Side-chain replacements in a minibinder against a DUF2007 protein

The target is a DUF2007 domain-containing protein from Pseudomonadota.

Target sequence: MRAIYEPAHSIEANLVVGLLQQFGIQAHIAGEYLQGGAGELPAFGLMRVMVEDKDAESARQLIEEWNSAEPLVE

Starting binder sequence: HRRRMLLMISWAKDLLKIFVKFLRKYIRRFKKGNKKGKKKLRKKRRRFKQKLKRIVRLIINGGDPEKIDELIAELAADADALN

Predicted structure:
Amino acid sequence: MRAIYEPAHSIEANLVVGLLQQFGIQAHIAGEYLQGGAGELPAFGLMRVMVEDKDAESARQLIEEWNSAEPLVE
Amino acid sequence: HRRRMLLMISWAKDLLKIFVKFLRKYIRRFKKGNKKGKKKLRKKRRRFKQKLKRIVRLIINGGDPEKIDELIAELAADADALN
């Protein structure tokens, strides 16, 4: 297992895992302990999207491709 | 605060469900499409991503729950209408 992405929050984390799974990549979120209020450990900047080592490059490419049309001026 | 957190959990579940539905349809159509069809699908992906990102921003930044619900319903309709 290798960390390939650091999401900003749990919503992004789960969307990224969903993306990877739809392309047949097994993924999970490490460091997600949040249940309750703000300030819960280990939340702040420690979430990682984990994949098997064999899928690491494919996963990074998929995330980059999905994000590449991103930057919107809003 | 705890009430807002419960809403955020519910919204996150809805968004994930909608996102996965869109992705499944998108992938299926993308594999079948010719060059013209793939270009149209990429435009739909771009618009879907823009709407999704706007909803996530509103959720994270404390946006109006009624507006968030409205936008989620619109996004769900877009995913259902793909094809």

All structures and binding effects described here are computed predictions, not measurements.

The first mutant carries Leu16→Thr, Phe19→Leu and Arg24→Thr, and is predicted to bind far less tightly than its parent, the starting design. In the parent's first helix, Leu16 rests on target Asn14 and Leu15, Phe19 on target Leu15, Leu19 and Trp66, and Arg24 on target Gln22. The mutant has no reliable pose, perhaps because shrinking all three removes too much packing surface.

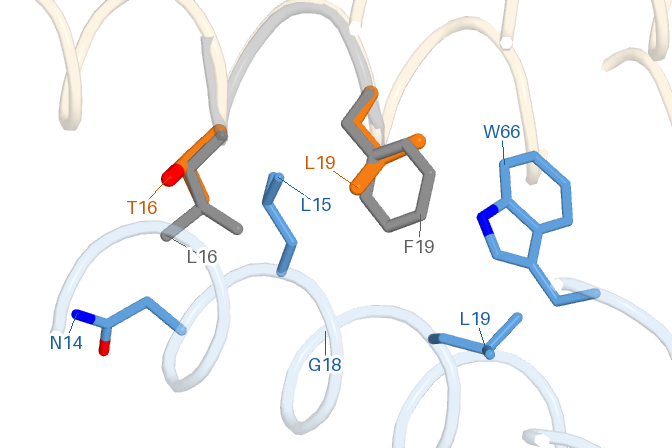
Phe19→Leu and Leu16→Thr overlaid on the parent's pose, with old side chains gray, new ones orange, and target Asn14, Leu15, Leu19 and Trp66 blue. Here and below, any dashes link polar atoms that lie close in one sampled model; the discussion ignores those that don't recur across predictions.

With Met5→Thr, Arg45→His and Arg57→Tyr, predicted binding is reduced. Thr5 picks up target Glu40, while position 45, in the second helix, trades target Trp66 for Pro71. Position 57 makes no lasting contact either way. Target Trp66 also loses binder Leu23 and gains Leu52, so the cost may lie in repacking around its ring.

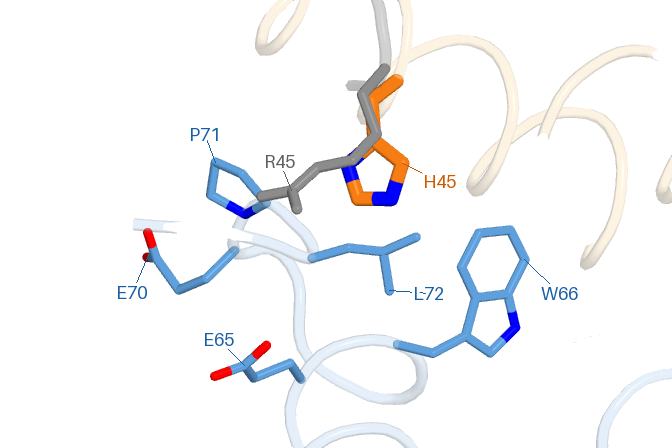
Arg45→His beside target Glu65, Trp66 and Pro71.

The computed effect of Met5→Tyr, Ala12→Trp and Val20→Leu is strongly unfavorable. In the parent, Ala12 sits against target Ile11 and Val20 against target Gln22, while Met5 has no steady partner. The mutant cannot be placed with confidence. An indole may not fit where a methyl group did, although the other replacements could contribute.

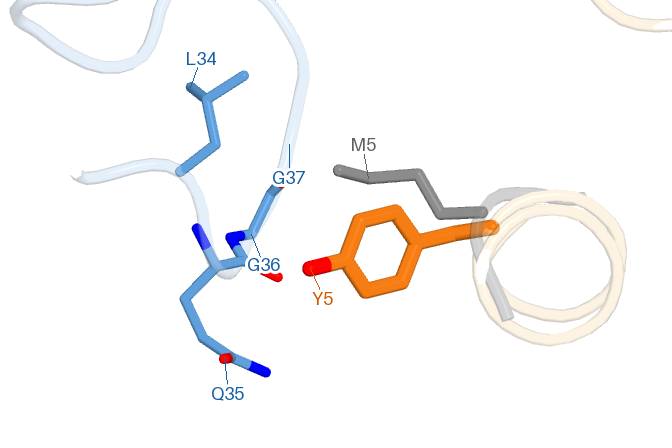
Met5→Tyr overlaid on the parent's pose, near target Leu34, Gln35, Gly36 and Gly37.

The Ile9→Lys, Ala12→Gly and Ile60→Val mutant is predicted to bind more tightly, and becomes the parent. Position 9 has no steady contact before or after, Gly12 only grazes target Ile11 where alanine packed, and Val60 keeps isoleucine's contact with target His9. These contacts do not explain the gain.

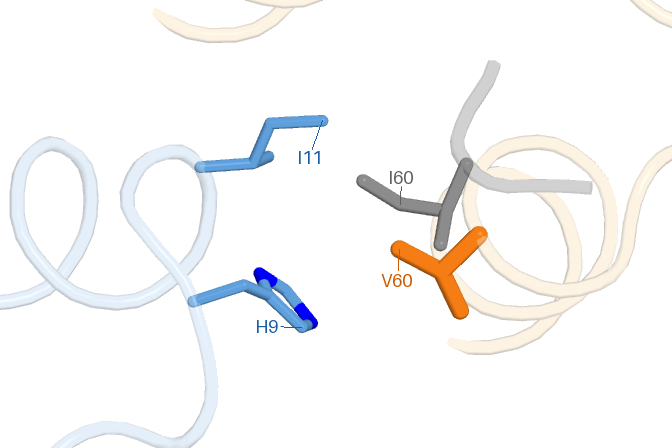
Ile60→Val beside target His9 and Ile11.

After Leu16→Phe, Arg24→Glu and Val56→Tyr, modelled binding falls sharply. The binder docks differently. Phe16 moves to target His9 and Phe44, and Tyr56, replacing a lightly engaged valine, covers target Ile11 and Leu16's former partners, Asn14 and Leu15. Glu24 loses the parent's hydrogen bond to target Gln22. The added rings may be too bulky for the original fit.

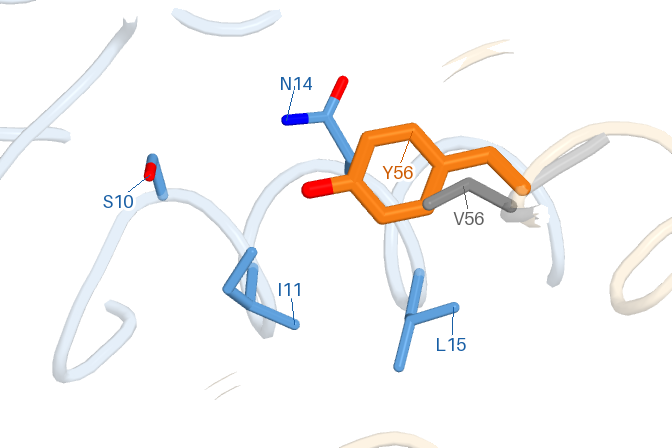
Val56→Tyr near target Ile11, Asn14 and Leu15, with the parent overlaid on the new pose.

Together, Gly12→Val, Arg45→Ser and Lys53→Leu are predicted to be highly unfavorable. No dependable pose emerges. In the parent, Gly12 brushes target Ile11, Arg45 lies on target Trp66 and Lys53 skims target Asn67. Valine and tryptophan at position 12 both accompany large losses, suggesting little room there.

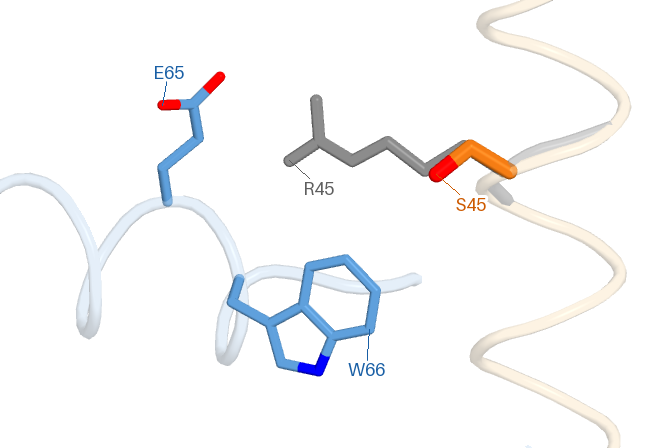
Arg45→Ser overlaid on the parent's pose, beside target Glu65 and Trp66.

A mutant with Arg45→His, Gln50→Arg and Val60→Tyr is expected to bind less tightly than the parent. His45 retains target Trp66, and position 50 remains without a steady partner. Tyr60 reaches target Ile11 as well as His9, but binder Ile27 loses target Gln22. Extra bulk at one end of the interface may disturb the other.

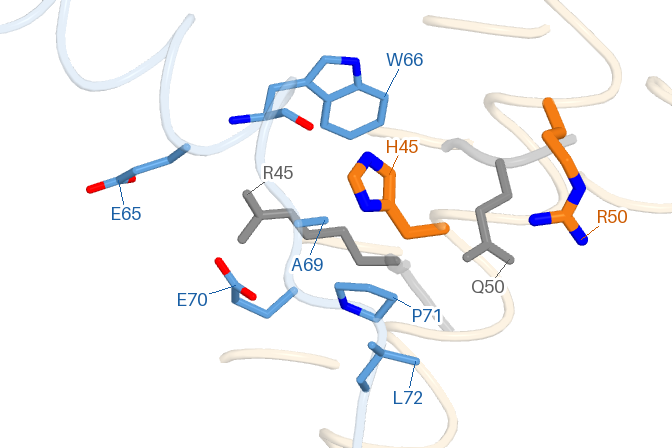
Arg45→His and Gln50→Arg near target Glu65, Trp66 and Ala69 through Leu72.

Predicted binding is greatly reduced by Phe19→Pro, Lys49→Arg and Arg54→Ile, which leave no convincing pose. The parent's Lys49 lies against target Trp66 and hydrogen-bonds to its backbone. Arginine might upset that fit, but proline is the likelier cause, since it removes Phe19's hydrophobic packing and lacks the amide hydrogen a helix needs.

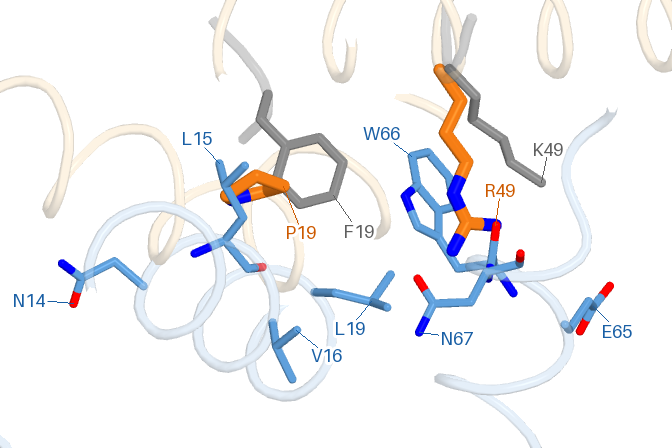
Lys49→Arg and Phe19→Pro overlaid on the parent's pose, near target Leu15, Leu19 and Trp66.

The combination of Phe19→Leu, Arg45→Asn and Gln50→Phe has essentially no predicted effect, so the parent stays. Binder Leu19 keeps target Leu15 and Trp66 but loses target Leu19. Asn45 loosens its hold on target Trp66, while Phe50 gains target Glu70. Gains and losses may cancel, and leucine is evidently tolerable at position 19 in this setting.

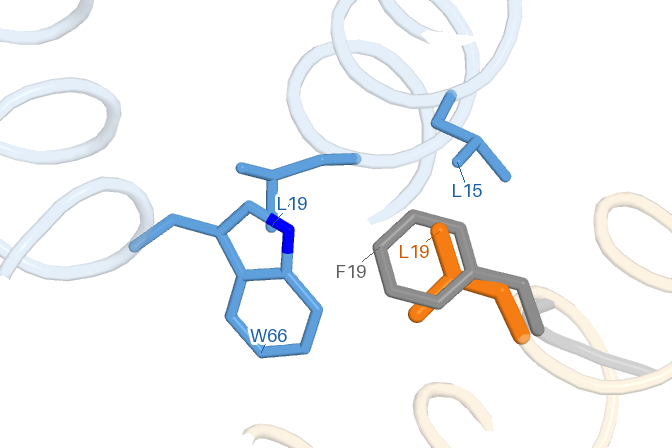
Phe19→Leu beside target Leu15, Leu19 and Trp66.

The Val20→Lys, Arg24→Thr and Lys53→Trp mutant is predicted to bind more weakly. Where valine only brushed target Gln22, Lys20 packs against it and hydrogen-bonds with target Gln21 and Gln22. Thr24 keeps a hydrogen bond to Gln22, and position 53 leaves target Asn67 for Glu12. The contacts do not explain the loss, though exposed hydrogen bonds often add little because water competes for them.

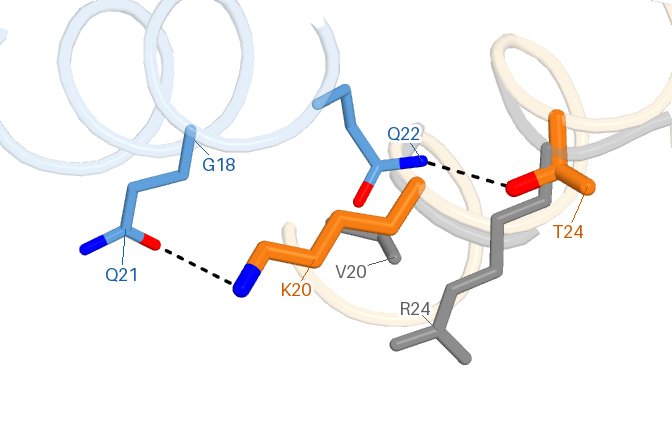
Val20→Lys and Arg24→Thr beside target Gly18, Gln21 and Gln22.

With Leu16→Met, Gln50→Leu and Arg54→Leu, computed binding drops far below the parent's. Positions 50 and 54 lack steady contacts before and after, whereas Met16 keeps target Asn14 but loses Leu15. That lost hydrophobic contact is a plausible cause, although the new leucines could act indirectly.

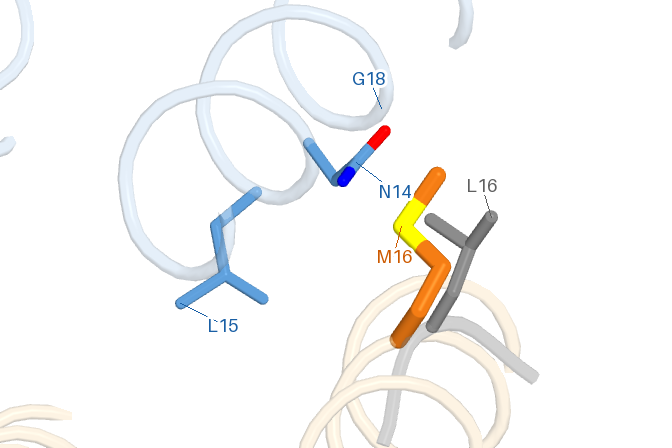
Leu16→Met beside target Asn14, Leu15 and Gly18.

The modelled effect of Phe19→Asn, Arg46→Asp and Val56→Ala is very unfavorable, and the pose becomes uncertain. The parent's Arg46 has no steady partner, and Val56 only skims target His9, Ile11 and Leu15. Suspicion therefore falls on Asn19, a small polar amide ill suited to the nonpolar patch of target Leu15, Leu19 and Trp66.

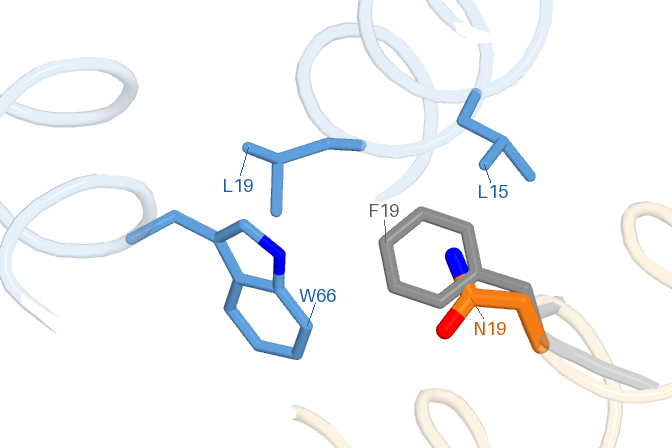
Phe19→Asn overlaid on the parent's pose, beside target Leu15, Leu19 and Trp66.

The mutant carrying Leu16→Gln, Val20→Ala and Arg54→His is predicted to bind much less tightly. Like methionine, Gln16 retains target Asn14 and loses Leu15. Ala20 grazes target Gln22 as valine did, and position 54 remains unengaged. Binder Arg24 also loses its hydrogen bond to Gln22. This parent may depend on either lost interaction.

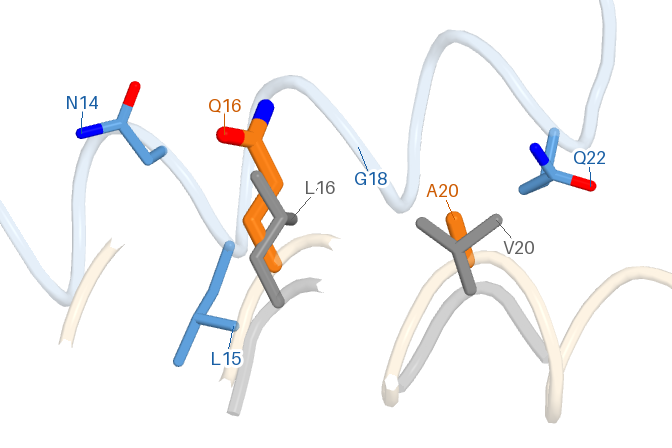
Leu16→Gln and Val20→Ala beside target Asn14, Leu15, Gly18 and Gln22.

With Arg45→Leu, Lys49→Ile and Asp64→Ser, predicted binding is greatly improved, and this mutant becomes the parent. Ile49 gives up lysine's backbone hydrogen bond but packs against target Trp66 and Ala69. Leu45 leaves Trp66 and just reaches target Glu65, while loop position 64 still has no steady contact. The pose shifts, settling binder Val20 on target Gln22, Tyr26 on target Phe23 and Arg46 on target Ala69. A branched hydrocarbon beside the tryptophan may seat both helices better, but no mutant isolates Ile49.

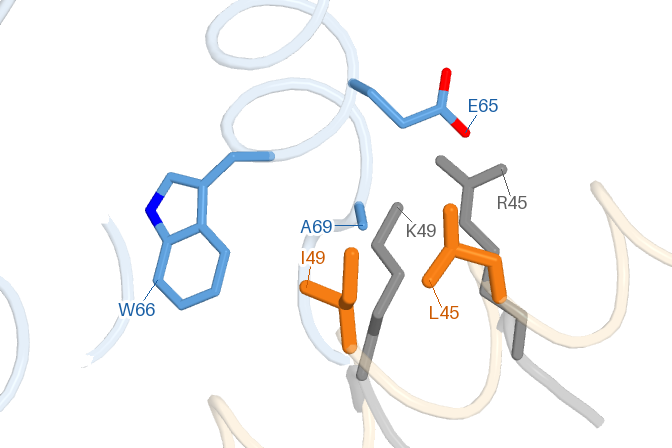
Lys49→Ile and Arg45→Leu beside target Glu65, Trp66 and Ala69.

Introducing Arg24→Asp, Arg42→Asn and Leu52→Arg has a strongly unfavorable predicted effect. Asp24 loses the hydrogen bond to target Gln22, and Asn42 a glancing contact with target Glu65. Leu52 lay on target Leu15 and Trp66, whereas Arg52, in a different pose, meets target Ile11 and forms a salt bridge with target Glu40. The hydrophobic patch probably cannot accommodate a buried charge.

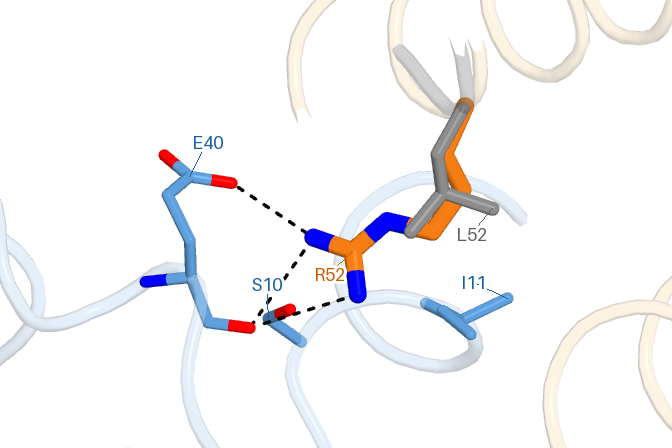
Leu52→Arg near target Ser10, Ile11 and Glu40, with the parent overlaid on the new pose.

The Ile27→Leu, Leu45→Ala and Gln50→Arg mutant is expected to bind about as tightly as the parent, and is not carried forward. Leu27 preserves the packing against target Gln22 and Phe23, and Ala45 gives up only a light contact. Arg50 loses target Pro71 and Leu72 but keeps Ala69 and Glu70, including the hydrogen bond to the latter's backbone, which may be enough.

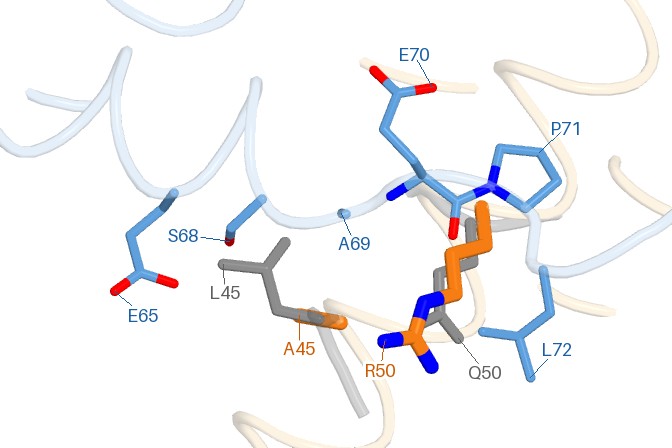
Gln50→Arg and Leu45→Ala near target Glu65 and Ser68 through Leu72.

After Val20→Ala, Tyr26→Phe and Arg57→Leu, modelled binding is comparable, and the parent is retained. Ala20 draws back from target Gln22, while Phe26 holds target Phe23 without a hydroxyl. Leu57 stays on target Pro71, but the salt bridges from binder positions 53 and 57 to target Glu70 disappear. They may matter little, or new contacts with target Leu72 may compensate.

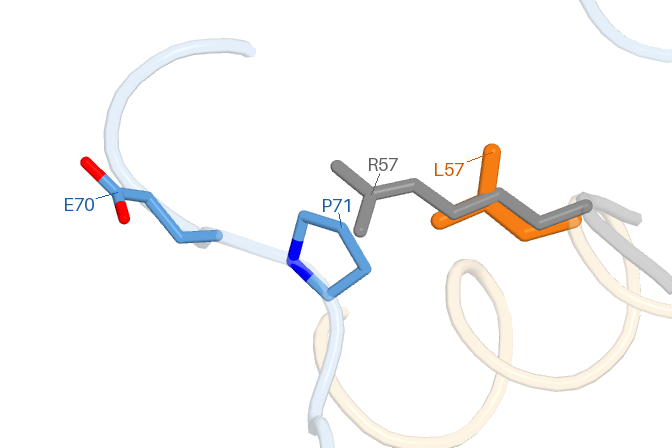
Arg57→Leu beside target Glu70 and Pro71.

The predicted effect of Leu16→Ile, Ile27→Phe and Lys53→Asp is severely unfavorable. In an altered pose, Ile16 exchanges target Leu15 for His9 and Ile11, and Phe27 leaves target Gln22 and Phe23. The parent's Lys53 hydrogen-bonds to the backbone of target Trp66 and Ala69 and pairs with target Glu70, but Asp53 holds nothing steadily. A short carboxylate cannot donate those bonds and may repel Glu70, though the other replacements could share responsibility.

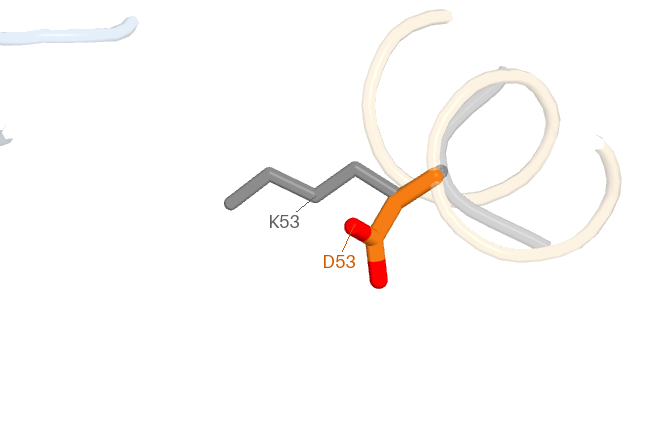
Lys53→Asp with the parent overlaid on the new pose and no target residue close enough to draw.

The Leu6→Arg, Leu16→Gln and Arg46→Lys mutant is predicted to bind about as well as the parent, which is kept. Position 6 remains unengaged, Lys46 retains target Ala69, and Gln16 only brushes target Asn14 and Leu15. Glutamine here accompanied a large loss in the previous parent. The second helix's broader grip on the target's terminal loop may now make Leu16 less important.

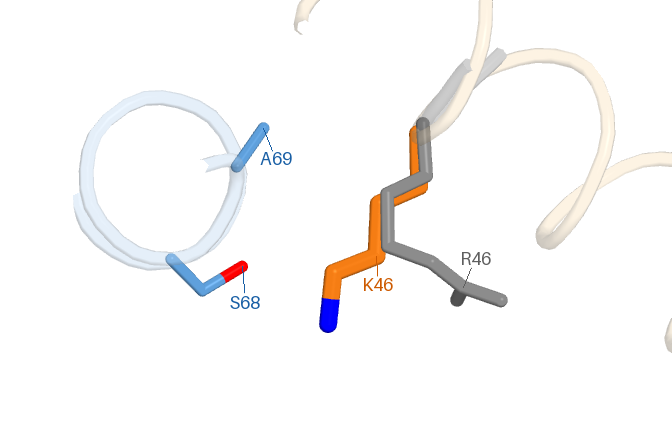
Arg46→Lys beside target Ser68 and Ala69.

The best design combines Ile9→Lys, Ala12→Gly, Arg45→Leu, Lys49→Ile, Ile60→Val and Asp64→Ser. It is predicted to bind far better than the start, with a confidently modelled interface.

Final binder sequence: HRRRMLLMKSWGKDLLKIFVKFLRKYIRRFKKGNKKGKKKLRKKLRRFIQKLKRIVRLIVNGGSPEKIDELIAELAADADALN

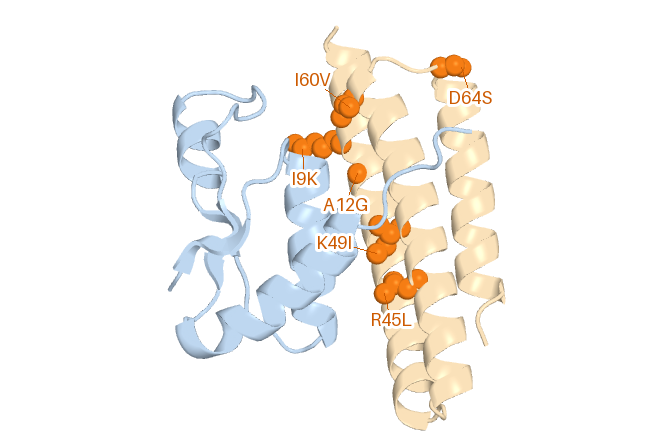
The final complex, with the target pale blue, the binder pale orange and side chains that differ from the start as orange spheres.

The predictions favor a hydrophobic center in which binder Leu16, Phe19, Leu23, Ile49 and Leu52 cover target Leu15, Leu19 and Trp66. Leucine can serve at binder position 19, and glutamine at 16 is tolerated only in the later parent. Alongside, they favor an aromatic residue at 26 and an aliphatic one at 27 against target Phe23, with Arg24 hydrogen-bonding to target Gln22. Near target His9 and Ile11, small side chains fare best: Gly12, Val56 and Val60. Along the target's Ala69 to Leu72 loop, long hydrogen-bond donors at binder positions 50 and 53 reach the backbone, while the salt bridges appear dispensable.

Because replacements come in groups, the warnings remain inferences. The predictions disfavor bulk at binder positions 12, 56 and 60, proline or a small polar residue at 19, a charge at 52, and acidic residues at 24 or 53.